# Mutating a nanobody at its interface with archaeal SepF

The starting design was a 116-residue nanobody that sat across a helix and a neighboring strand of archaeal SepF, a cell division protein. The structures and outcomes described here were all computed rather than measured, so read every effect on binding as a prediction.

Target sequence: MAHSPLYVKALPLQELDDVEIIKTEIRTGNILIVRITPLARKSVDETKLAITELTDHVKSIGGDIARLGEERIVITPPGVKIWRRETASPESAIPAVPLQKETLPGTS

Starting nanobody: QLQLVESGGGLVQAGGSMRLSCAASGTLEIIAMGWHRQAPGKQRELVAKITGKRTKYDDSVKGRFTISRDNTKNTVYLQMNSLKVEDTAVYYCAALPNSLDLSYYWGQGTQVTVSS

Co-folded model of the target and the binder:
Amino acid sequence: MAHSPLYVKALPLQELDDVEIIKTEIRTGNILIVRITPLARKSVDETKLAITELTDHVKSIGGDIARLGEERIVITPPGVKIWRRETASPESAIPAVPLQKETLPGTS
Amino acid sequence: QLQLVESGGGLVQAGGSMRLSCAASGTLEIIAMGWHRQAPGKQRELVAKITGKRTKYDDSVKGRFTISRDNTKNTVYLQMNSLKVEDTAVYYCAALPNSLDLSYYWGQGTQVTVSS
């Protein structure tokens, strides 16, 4: 079979139902840049739902997801990791104890 | 940065009830909160999730468990009724903050044991 190119696709999130379109695009193996601003201007609650659904779906298939500035998120397929500077601690490493005494995690 | 503190676990007899609480501390807005559980020898599985006003439940707990959230306190609750022995597990609070990493934070877990 002819090899198909890998695309980076830009998609708007204009309404909550667009989440299903974006999920379909995630399954095609491309990198997605999703602009959340159109929905965020209409509904904070629906934007939260959309981000949660996309995050859960992406992680369930072994992909990666992160915010790209204030207005966009980036989604990658399995095998493509989003590089993060070491400011992000492992999620399970955050203790249940009180925020650090004088040596809070923010002392960096 | 986000810390989650679970409470309310323990030992209960089958048919009984129990309420779990999880308080999130920190300054980050929380997009979603929920509960997962892991029974011995099994994978961690979703129990219930709340995002805004929407709730989602695993089929095995529908009608028996109720998730609710106090947004003013960033606290989520799981009311567990009609408990069964198969509900025995470590229950983990989970939260998705509105952070650049879009990564879930997890509590340390609280044991729930249902005796027959």
């Amino acid at each position: 079979m002819a090899h198909s190119p890998l695309y980076v696709k830009a998609l708007p999130l204009q309404e909550l139902d667009d989440v299903e379109i974006i999920k379909t695009e995630i399954r095609t193996g491309n990198i997605l840049i999703v602009r959340i601003t159109p929905l965020a201007r209409k509904s904070v609650d629906e934007t939260k739902l959309a981000i949660t659904e996309l995050t859960d779906h992406v992680k369930s298939i072994g992909g990666d997801i992160a915010r790209l500035g204030e207005e966009r998120i980036v989604i990658t397929p399995p095998g493509v990791k989003i590089w993060r500077r070491e400011t992000a601690s492992p999620e399970s490493a955050i203790p249940a104890v009180p925020l650090q005494k004088e040596t809070l995690p923010g002392t960096s | 940065q986000l810390q989650l503190v679970e409470s309310g676990g323990g030992l209960v007899q089958a048919g009984g009830s129990m309420r779990l609480s999880c308080a999130a501390s920190g300054t980050l807005e929380i997009i979603a909160m929920g509960w997962h559980r892991q029974a011995p020898g099994k994978q961690r599985e979703l129990v219930a999730k709340i995002t805004g006003k929407r709730t989602k439940y695993d089929d095995s707990v529908k009608g028996r468990f109720t998730i609710s959230r106090d947004n003013t306190k960033n606290t989520v609750y799981l009311q567990m009724n009609s408990l069964k022995v198969e509900d025995t597990a470590v229950y983990y609070c989970a939260a998705l903050p509105n952070s650049l990493d879009l990564s879930y934070y997890w509590g340390q877990g609280t044991q729930v044991t249902v005796s027959s």

Numbering runs sequentially along each chain and follows no antibody scheme.

CDR1 and CDR2 lay along the helix. Nanobody E29 formed a salt bridge with SepF K48, and I31 rested against SepF K48 and I51. In CDR2, T51 touched target K48 and L49, R54 leaned on target L49, and K49 crossed target T52 to pair with D56.

CDR3 spanned helix and strand. Its L96 met target T55, and its Y104 hydrogen-bonded to target D56. Nanobody N98 and L100 both hydrogen-bonded to SepF R67 on the strand, L100 backbone to backbone. Nanobody L102 lay among target I51, I65, A66 and R67, while D101 touched R84 in a target loop.

## L102N

Replacing CDR3 L102 with asparagine ranked lower than the start. The leucine had lain between SepF I51 on the helix and I65, A66 and R67 on the strand, and the mutant could not be placed reliably. Asparagine is similar in size, so its polarity was the likely problem in this largely apolar site.

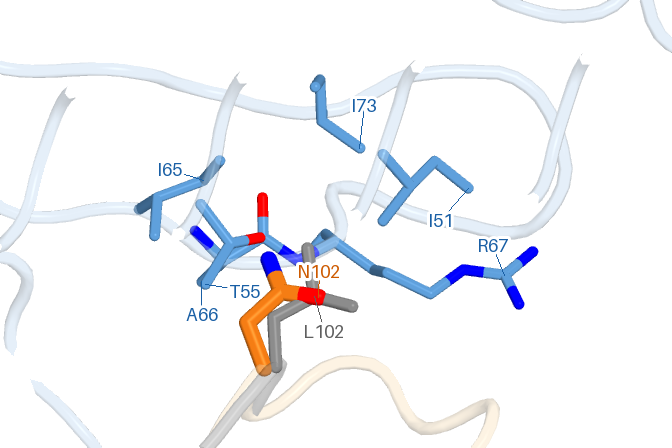
L102N laid onto the earlier pose, with the old side chain gray, the new one orange and target residues, including I51, I65 and R67, blue. Dashes in these pictures mark polar contacts in a single prediction; the text follows the consensus of the predictions, so the two can differ.

## T51H and D101E

The calculation disfavored the combination of T51H in CDR2 and D101E in CDR3. The threonine had touched target K48 and L49, and the aspartate target R84, but no dependable complex emerged for the mutant. A histidine ring may have crowded the helix, although neither mutation can be blamed individually.

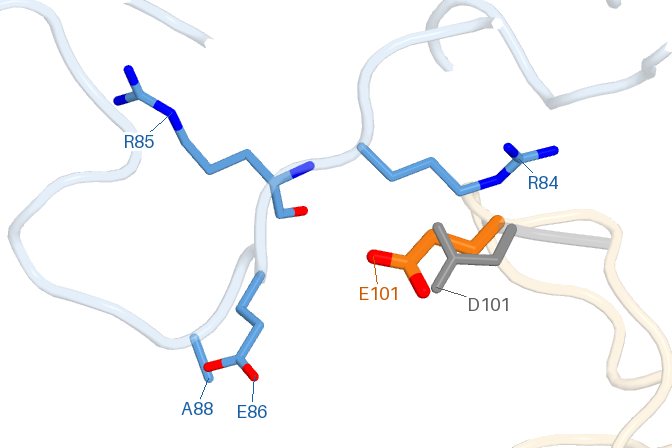
D101E beside target R84, R85 and E86.

## I31Q

I31Q in CDR1 was predicted to be harmful. Isoleucine had covered SepF K48 and I51, and with glutamine the binding mode became uncertain. An amide is probably a poor partner for an isoleucine and the aliphatic stem of a lysine.

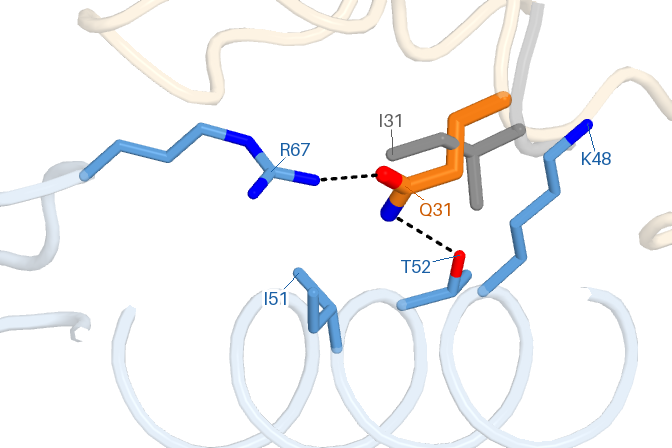
I31Q near target K48, I51 and T52.

## Y104R

The design carrying Y104R in CDR3 ranked lower, leaving the start as the incumbent. The tyrosine had hydrogen-bonded to target D56. Arginine could in principle pair with that carboxylate, but the model was too uncertain to show it. Complementary charge apparently could not substitute for the ring and its hydroxyl.

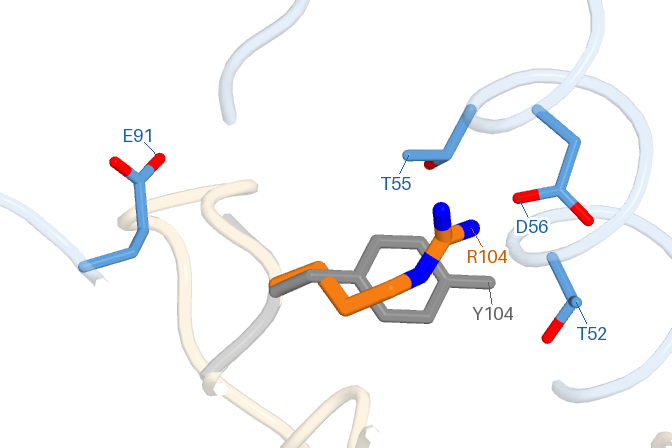
Y104R laid onto the earlier pose, near target T52, T55 and D56.

## I31L

I31L was favored by the calculation, and this design became the incumbent. Leucine met the same SepF residues, K48 and I51, but the nanobody shifted and its L102 gained a backbone hydrogen bond to target K59. Taken with the glutamine result, this suggests that the site wanted a hydrocarbon, and that branching farther from the backbone allowed a better fit.

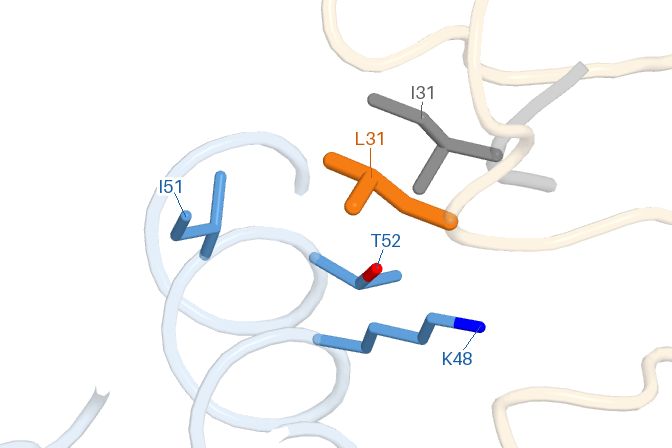
I31L against target K48, I51 and T52.

## L96G and N98S

Together, L96G and N98S in CDR3 ranked far lower than the incumbent. L96 had rested on target T52 and T55, and N98 had hydrogen-bonded to target R67. The double mutant found no convincing position. Lost packing, a looser loop and serine's shorter reach could each have contributed.

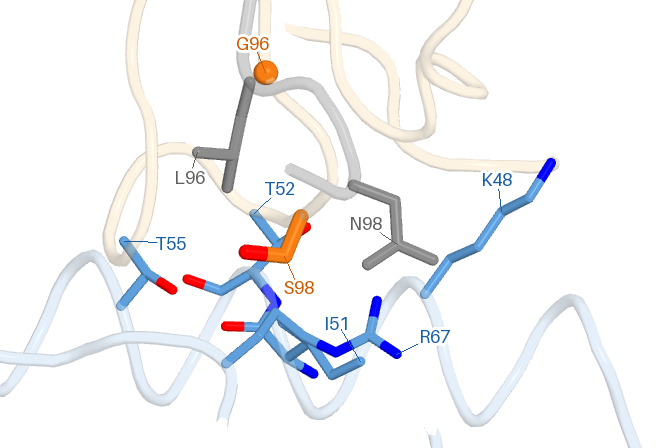
L96G and N98S laid onto the earlier pose, with target T52, T55 and R67.

## L102S

Serine at nanobody position 102 was strongly disfavored. The leucine had contacted SepF I51, I65, A66 and R67, with a backbone hydrogen bond to K59, and without it the docking was unreliable. Being small as well as polar, serine presumably left the space between helix and strand unfilled.

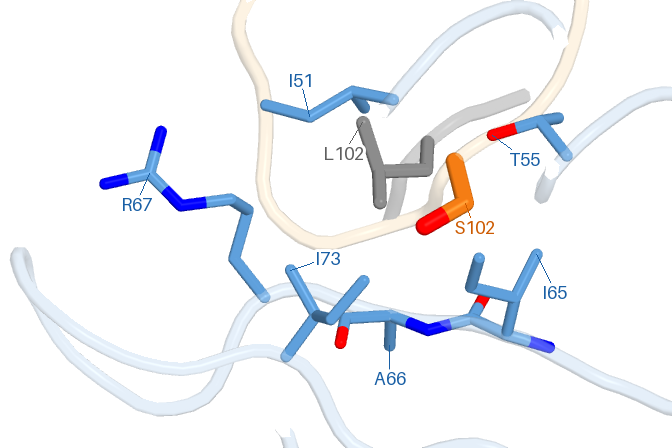
L102S laid onto the earlier pose, among target I51, I65, A66 and R67.

## N98Y

N98Y in CDR3 ranked higher and was carried forward with I31L. Asparagine had offered only a hydrogen bond to target R67. In a shifted pose, tyrosine lay against target I51, R67, A93 and I94 and made a backbone hydrogen bond to R67. The ring likely helped by burying more surface while a polar link to the strand survived.

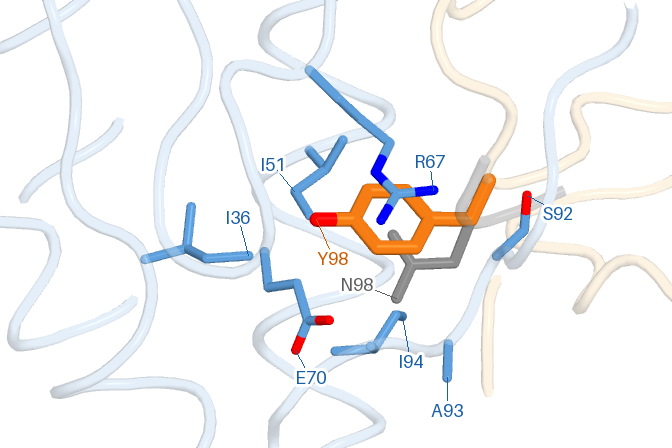
N98Y with target I51, R67, A93 and I94.

## L31S and L102E

Combining L31S with L102E was predicted to be very harmful. Nanobody L31 had touched target K48, I51 and I94, while L102 had joined I51 to the strand. No trustworthy pose remained. Burying a glutamate would be costly, but both leucines were lost at once, so their shares cannot be separated.

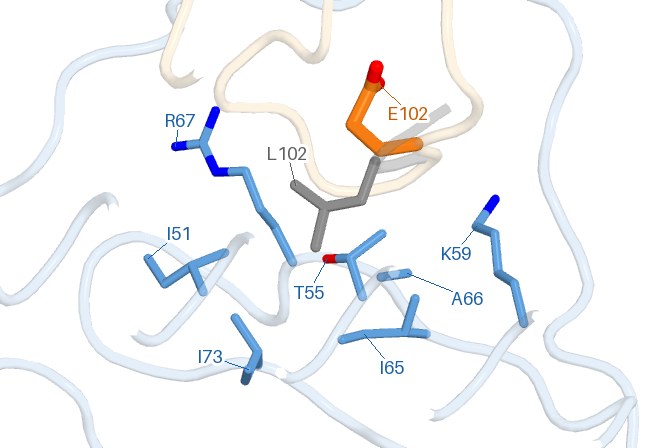
L102E laid onto the earlier pose, near target I51, K59, I65 and R67.

## D101P

With D101P in CDR3, the design ranked lower. Proline kept the contact with target R84, nanobody Y98 reached target I73, and S99 gained a main-chain hydrogen bond with target R67. However, packing was lost between E29 and target K48, and between L102 and target R67. The stiffer loop may have traded useful contacts for lesser ones.

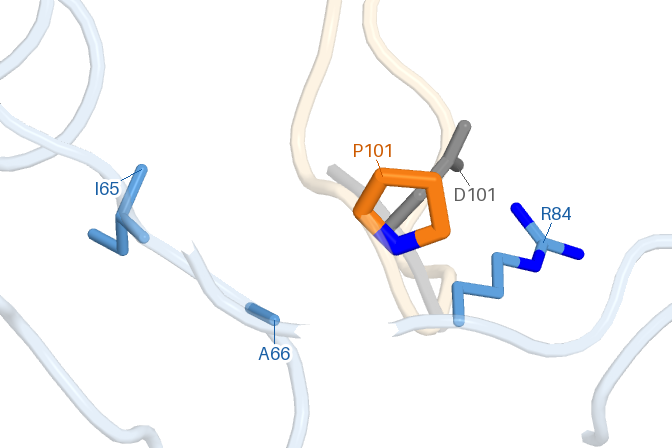
D101P beside target I65, A66 and R84.

## L96W

The calculation heavily disfavored L96W in CDR3. Leucine had fitted against T52 and T55 on the SepF helix, whereas the tryptophan design had no well-defined placement. The indole was probably too bulky for the space.

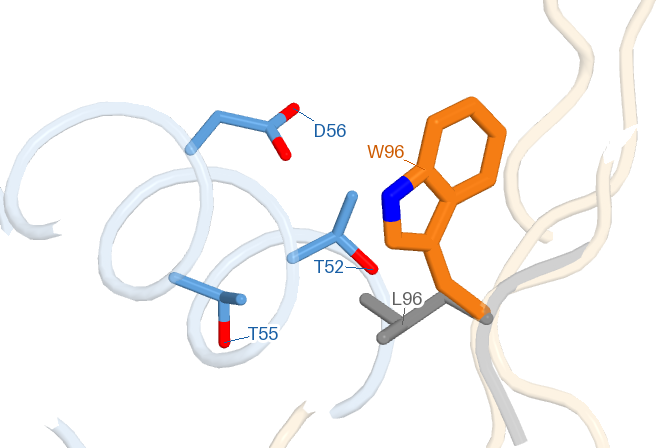
L96W laid onto the earlier pose, facing target T52, T55 and D56.

## S99E

S99E in CDR3 ranked below the incumbent. Serine and glutamate alike only grazed target R67, so the added charge did not pair with it. The pose moved, giving nanobody D101 a salt bridge to target R84 but removing E29's packing against target K48 and L102's backbone bond to target K59. Those losses may have outweighed the gain.

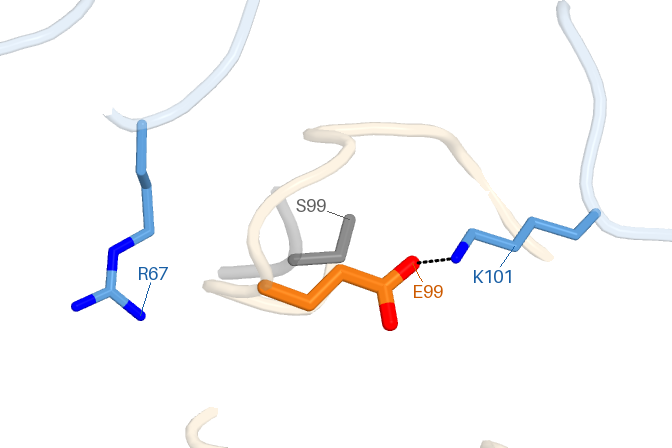
S99E near target R67 and K101, with the old binder laid onto the new pose.

## Y98T

Exchanging nanobody Y98 for threonine ranked far lower. The tyrosine had covered SepF I51, R67, A93 and I94, and the mutant could not be docked with confidence. Like the earlier asparagine, threonine was presumably too small to span that surface.

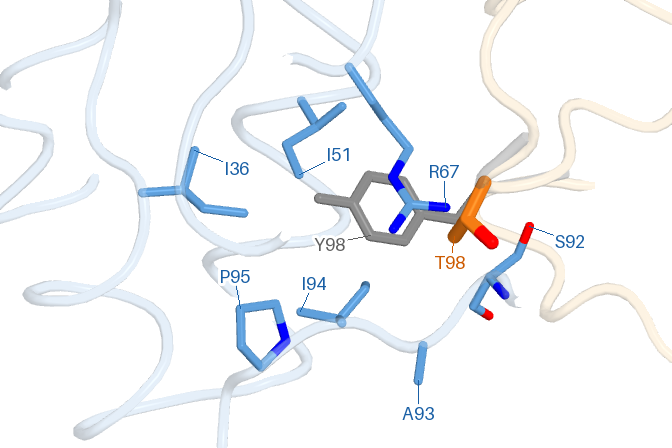
Y98T laid onto the earlier pose, with target I51, R67, A93 and I94.

## R54F and L100E

R54F in CDR2 with L100E in CDR3 was predicted to be helpful, and both entered the incumbent. The pose shifted, and where arginine had touched only target L49, phenylalanine lay across D45, E46 and L49. Glutamate at position 100 gave up the leucine's packing against target R67 and S89 but kept the main-chain hydrogen bond to R67. Broader coverage of the helix is a plausible explanation, as is an acid near a basic residue, but neither mutation was tested alone.

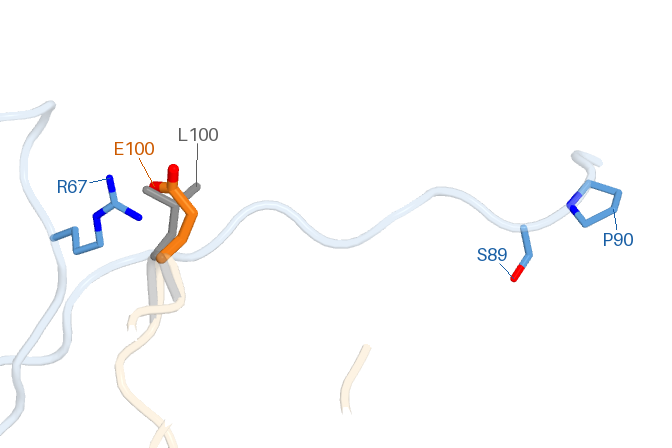
L100E near target R67, S89 and P90.

## G52K

G52K in CDR2 was disfavored. Glycine had scarcely reached target D45 and K48, while lysine lay against D45 and formed a salt bridge with it. As the pose shifted, nanobody K53 and Y98 picked up target L49 and K48, respectively. Meanwhile nanobody L31, A32 and T51 lost their respective contacts with target I51, T52 and K48. The ion pair apparently did not repay that loss of close packing.

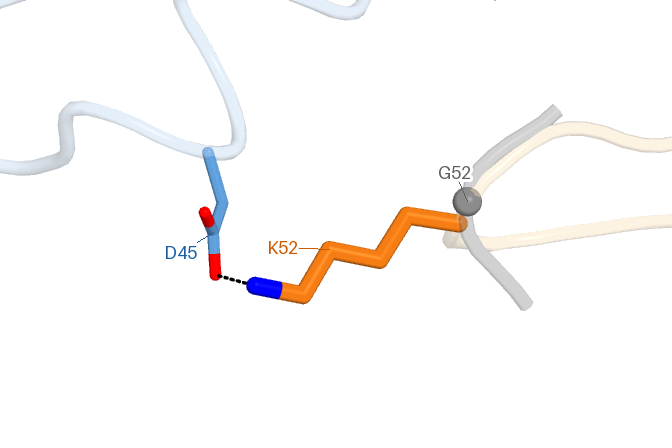
G52K beside target D45, with the old binder laid onto the new pose.

## E100D and L102G

The CDR3 pair E100D and L102G ranked far below the incumbent. E100 had bonded to the backbone of target R67, and L102 had filled the site around target I51 and I65. The mutant's orientation was unresolved. Earlier results make the missing leucine the likelier cause, though the shorter acid may have contributed.

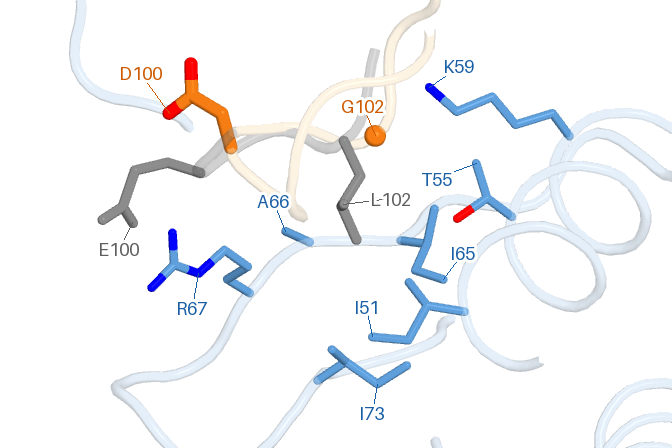
E100D and L102G laid onto the earlier pose, near target I51, I65 and R67.

## S103A

S103A in CDR3 was predicted to be harmless, ranking about level with the incumbent, and was not carried forward. Serine had only brushed target K59, and alanine touched target E102 instead. Neither contact seemed to matter much.

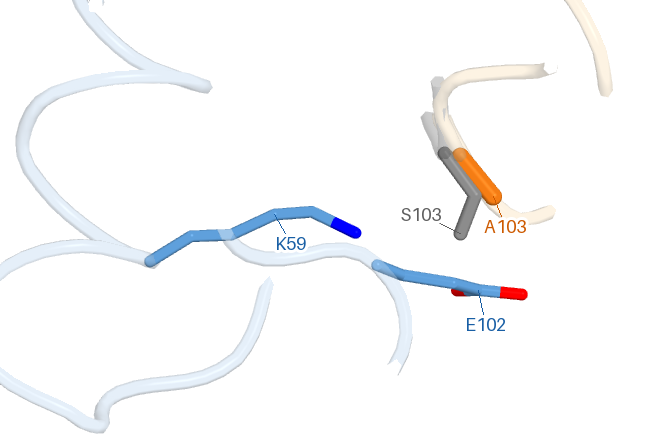
S103A with target K59 and E102, the old binder laid onto the new pose.

## A32Y

The calculation strongly disfavored A32Y in CDR1. Both side chains contacted target T52, but with tyrosine the salt bridge between nanobody K49 and target D56 disappeared. Alanine's small size may have been what left room for that pair.

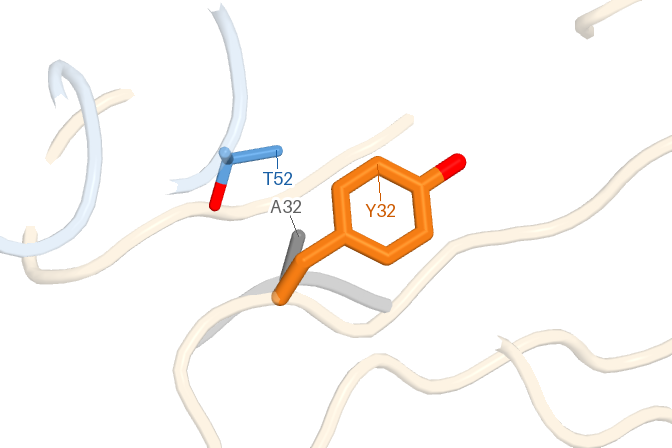
A32Y against target T52.

## I30W

I30W, also in CDR1, ranked lower. Isoleucine and tryptophan each made only glancing contact with target K48, so the contacts do not explain the result.

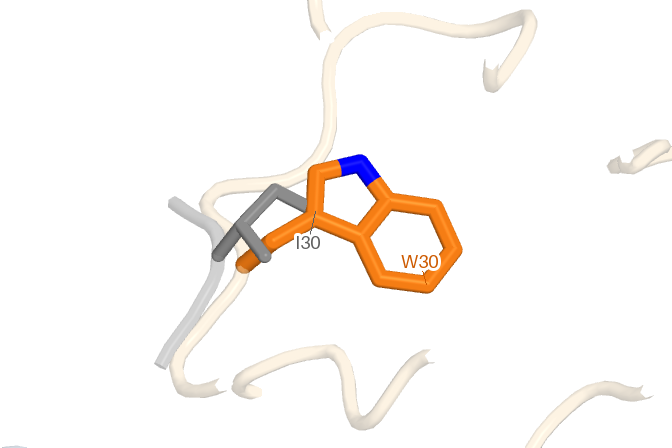
I30W, with no target residue close enough to be drawn.

## The final design

The best design overall carried I31L, R54F, N98Y and L100E. It ranked far higher than the start, and its interface was predicted with confidence.

Final nanobody: QLQLVESGGGLVQAGGSMRLSCAASGTLEILAMGWHRQAPGKQRELVAKITGKFTKYDDSVKGRFTISRDNTKNTVYLQMNSLKVEDTAVYYCAALPYSEDLSYYWGQGTQVTVSS

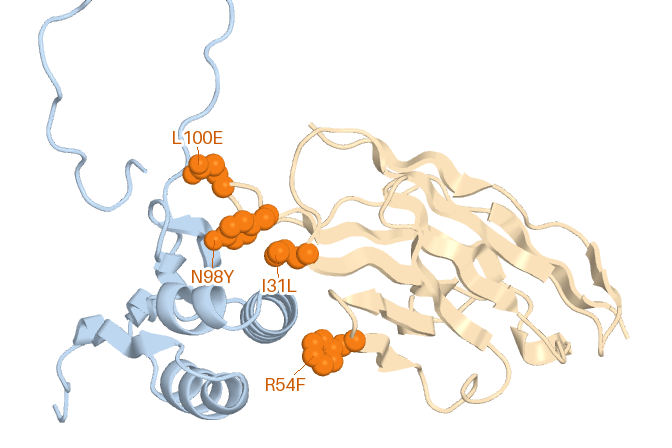
The final complex, with SepF pale blue, the nanobody pale orange and side chains that differ from the start as orange spheres.

## What SepF wants from a binder

The predictions favor hydrophobic side chains of the right size gathered around SepF I51. On the nanobody, that means leucine at 102 between helix and strand, leucine at 31 against target K48 and I51, and tyrosine at 98 across target I51 and R67. The tyrosine's contacts with target A93 and I94 were absent from the final model, so they are less certain features to design for. Leucine at 96 and a small residue at 32 suit the helix around target T52. Phenylalanine at 54, covering target D45, E46 and L49, is favored together with glutamate at 100.

Polar contacts surround this core in the favored model. Nanobody E29 pairs with target K48, nanobody K49 and Y104 engage target D56, and CDR3 makes backbone hydrogen bonds to target R67 and K59.

The predictions argue against polar or tiny replacements for the leucines at 31 and 102, short side chains at 98, and bulky aromatics at 30, 32 or 96. They also disfavor proline at 101 and arginine at 104. Added charges at 52 and 99 ranked lower despite new salt bridges, which suggests keeping the packing along the helix intact before seeking another ion pair.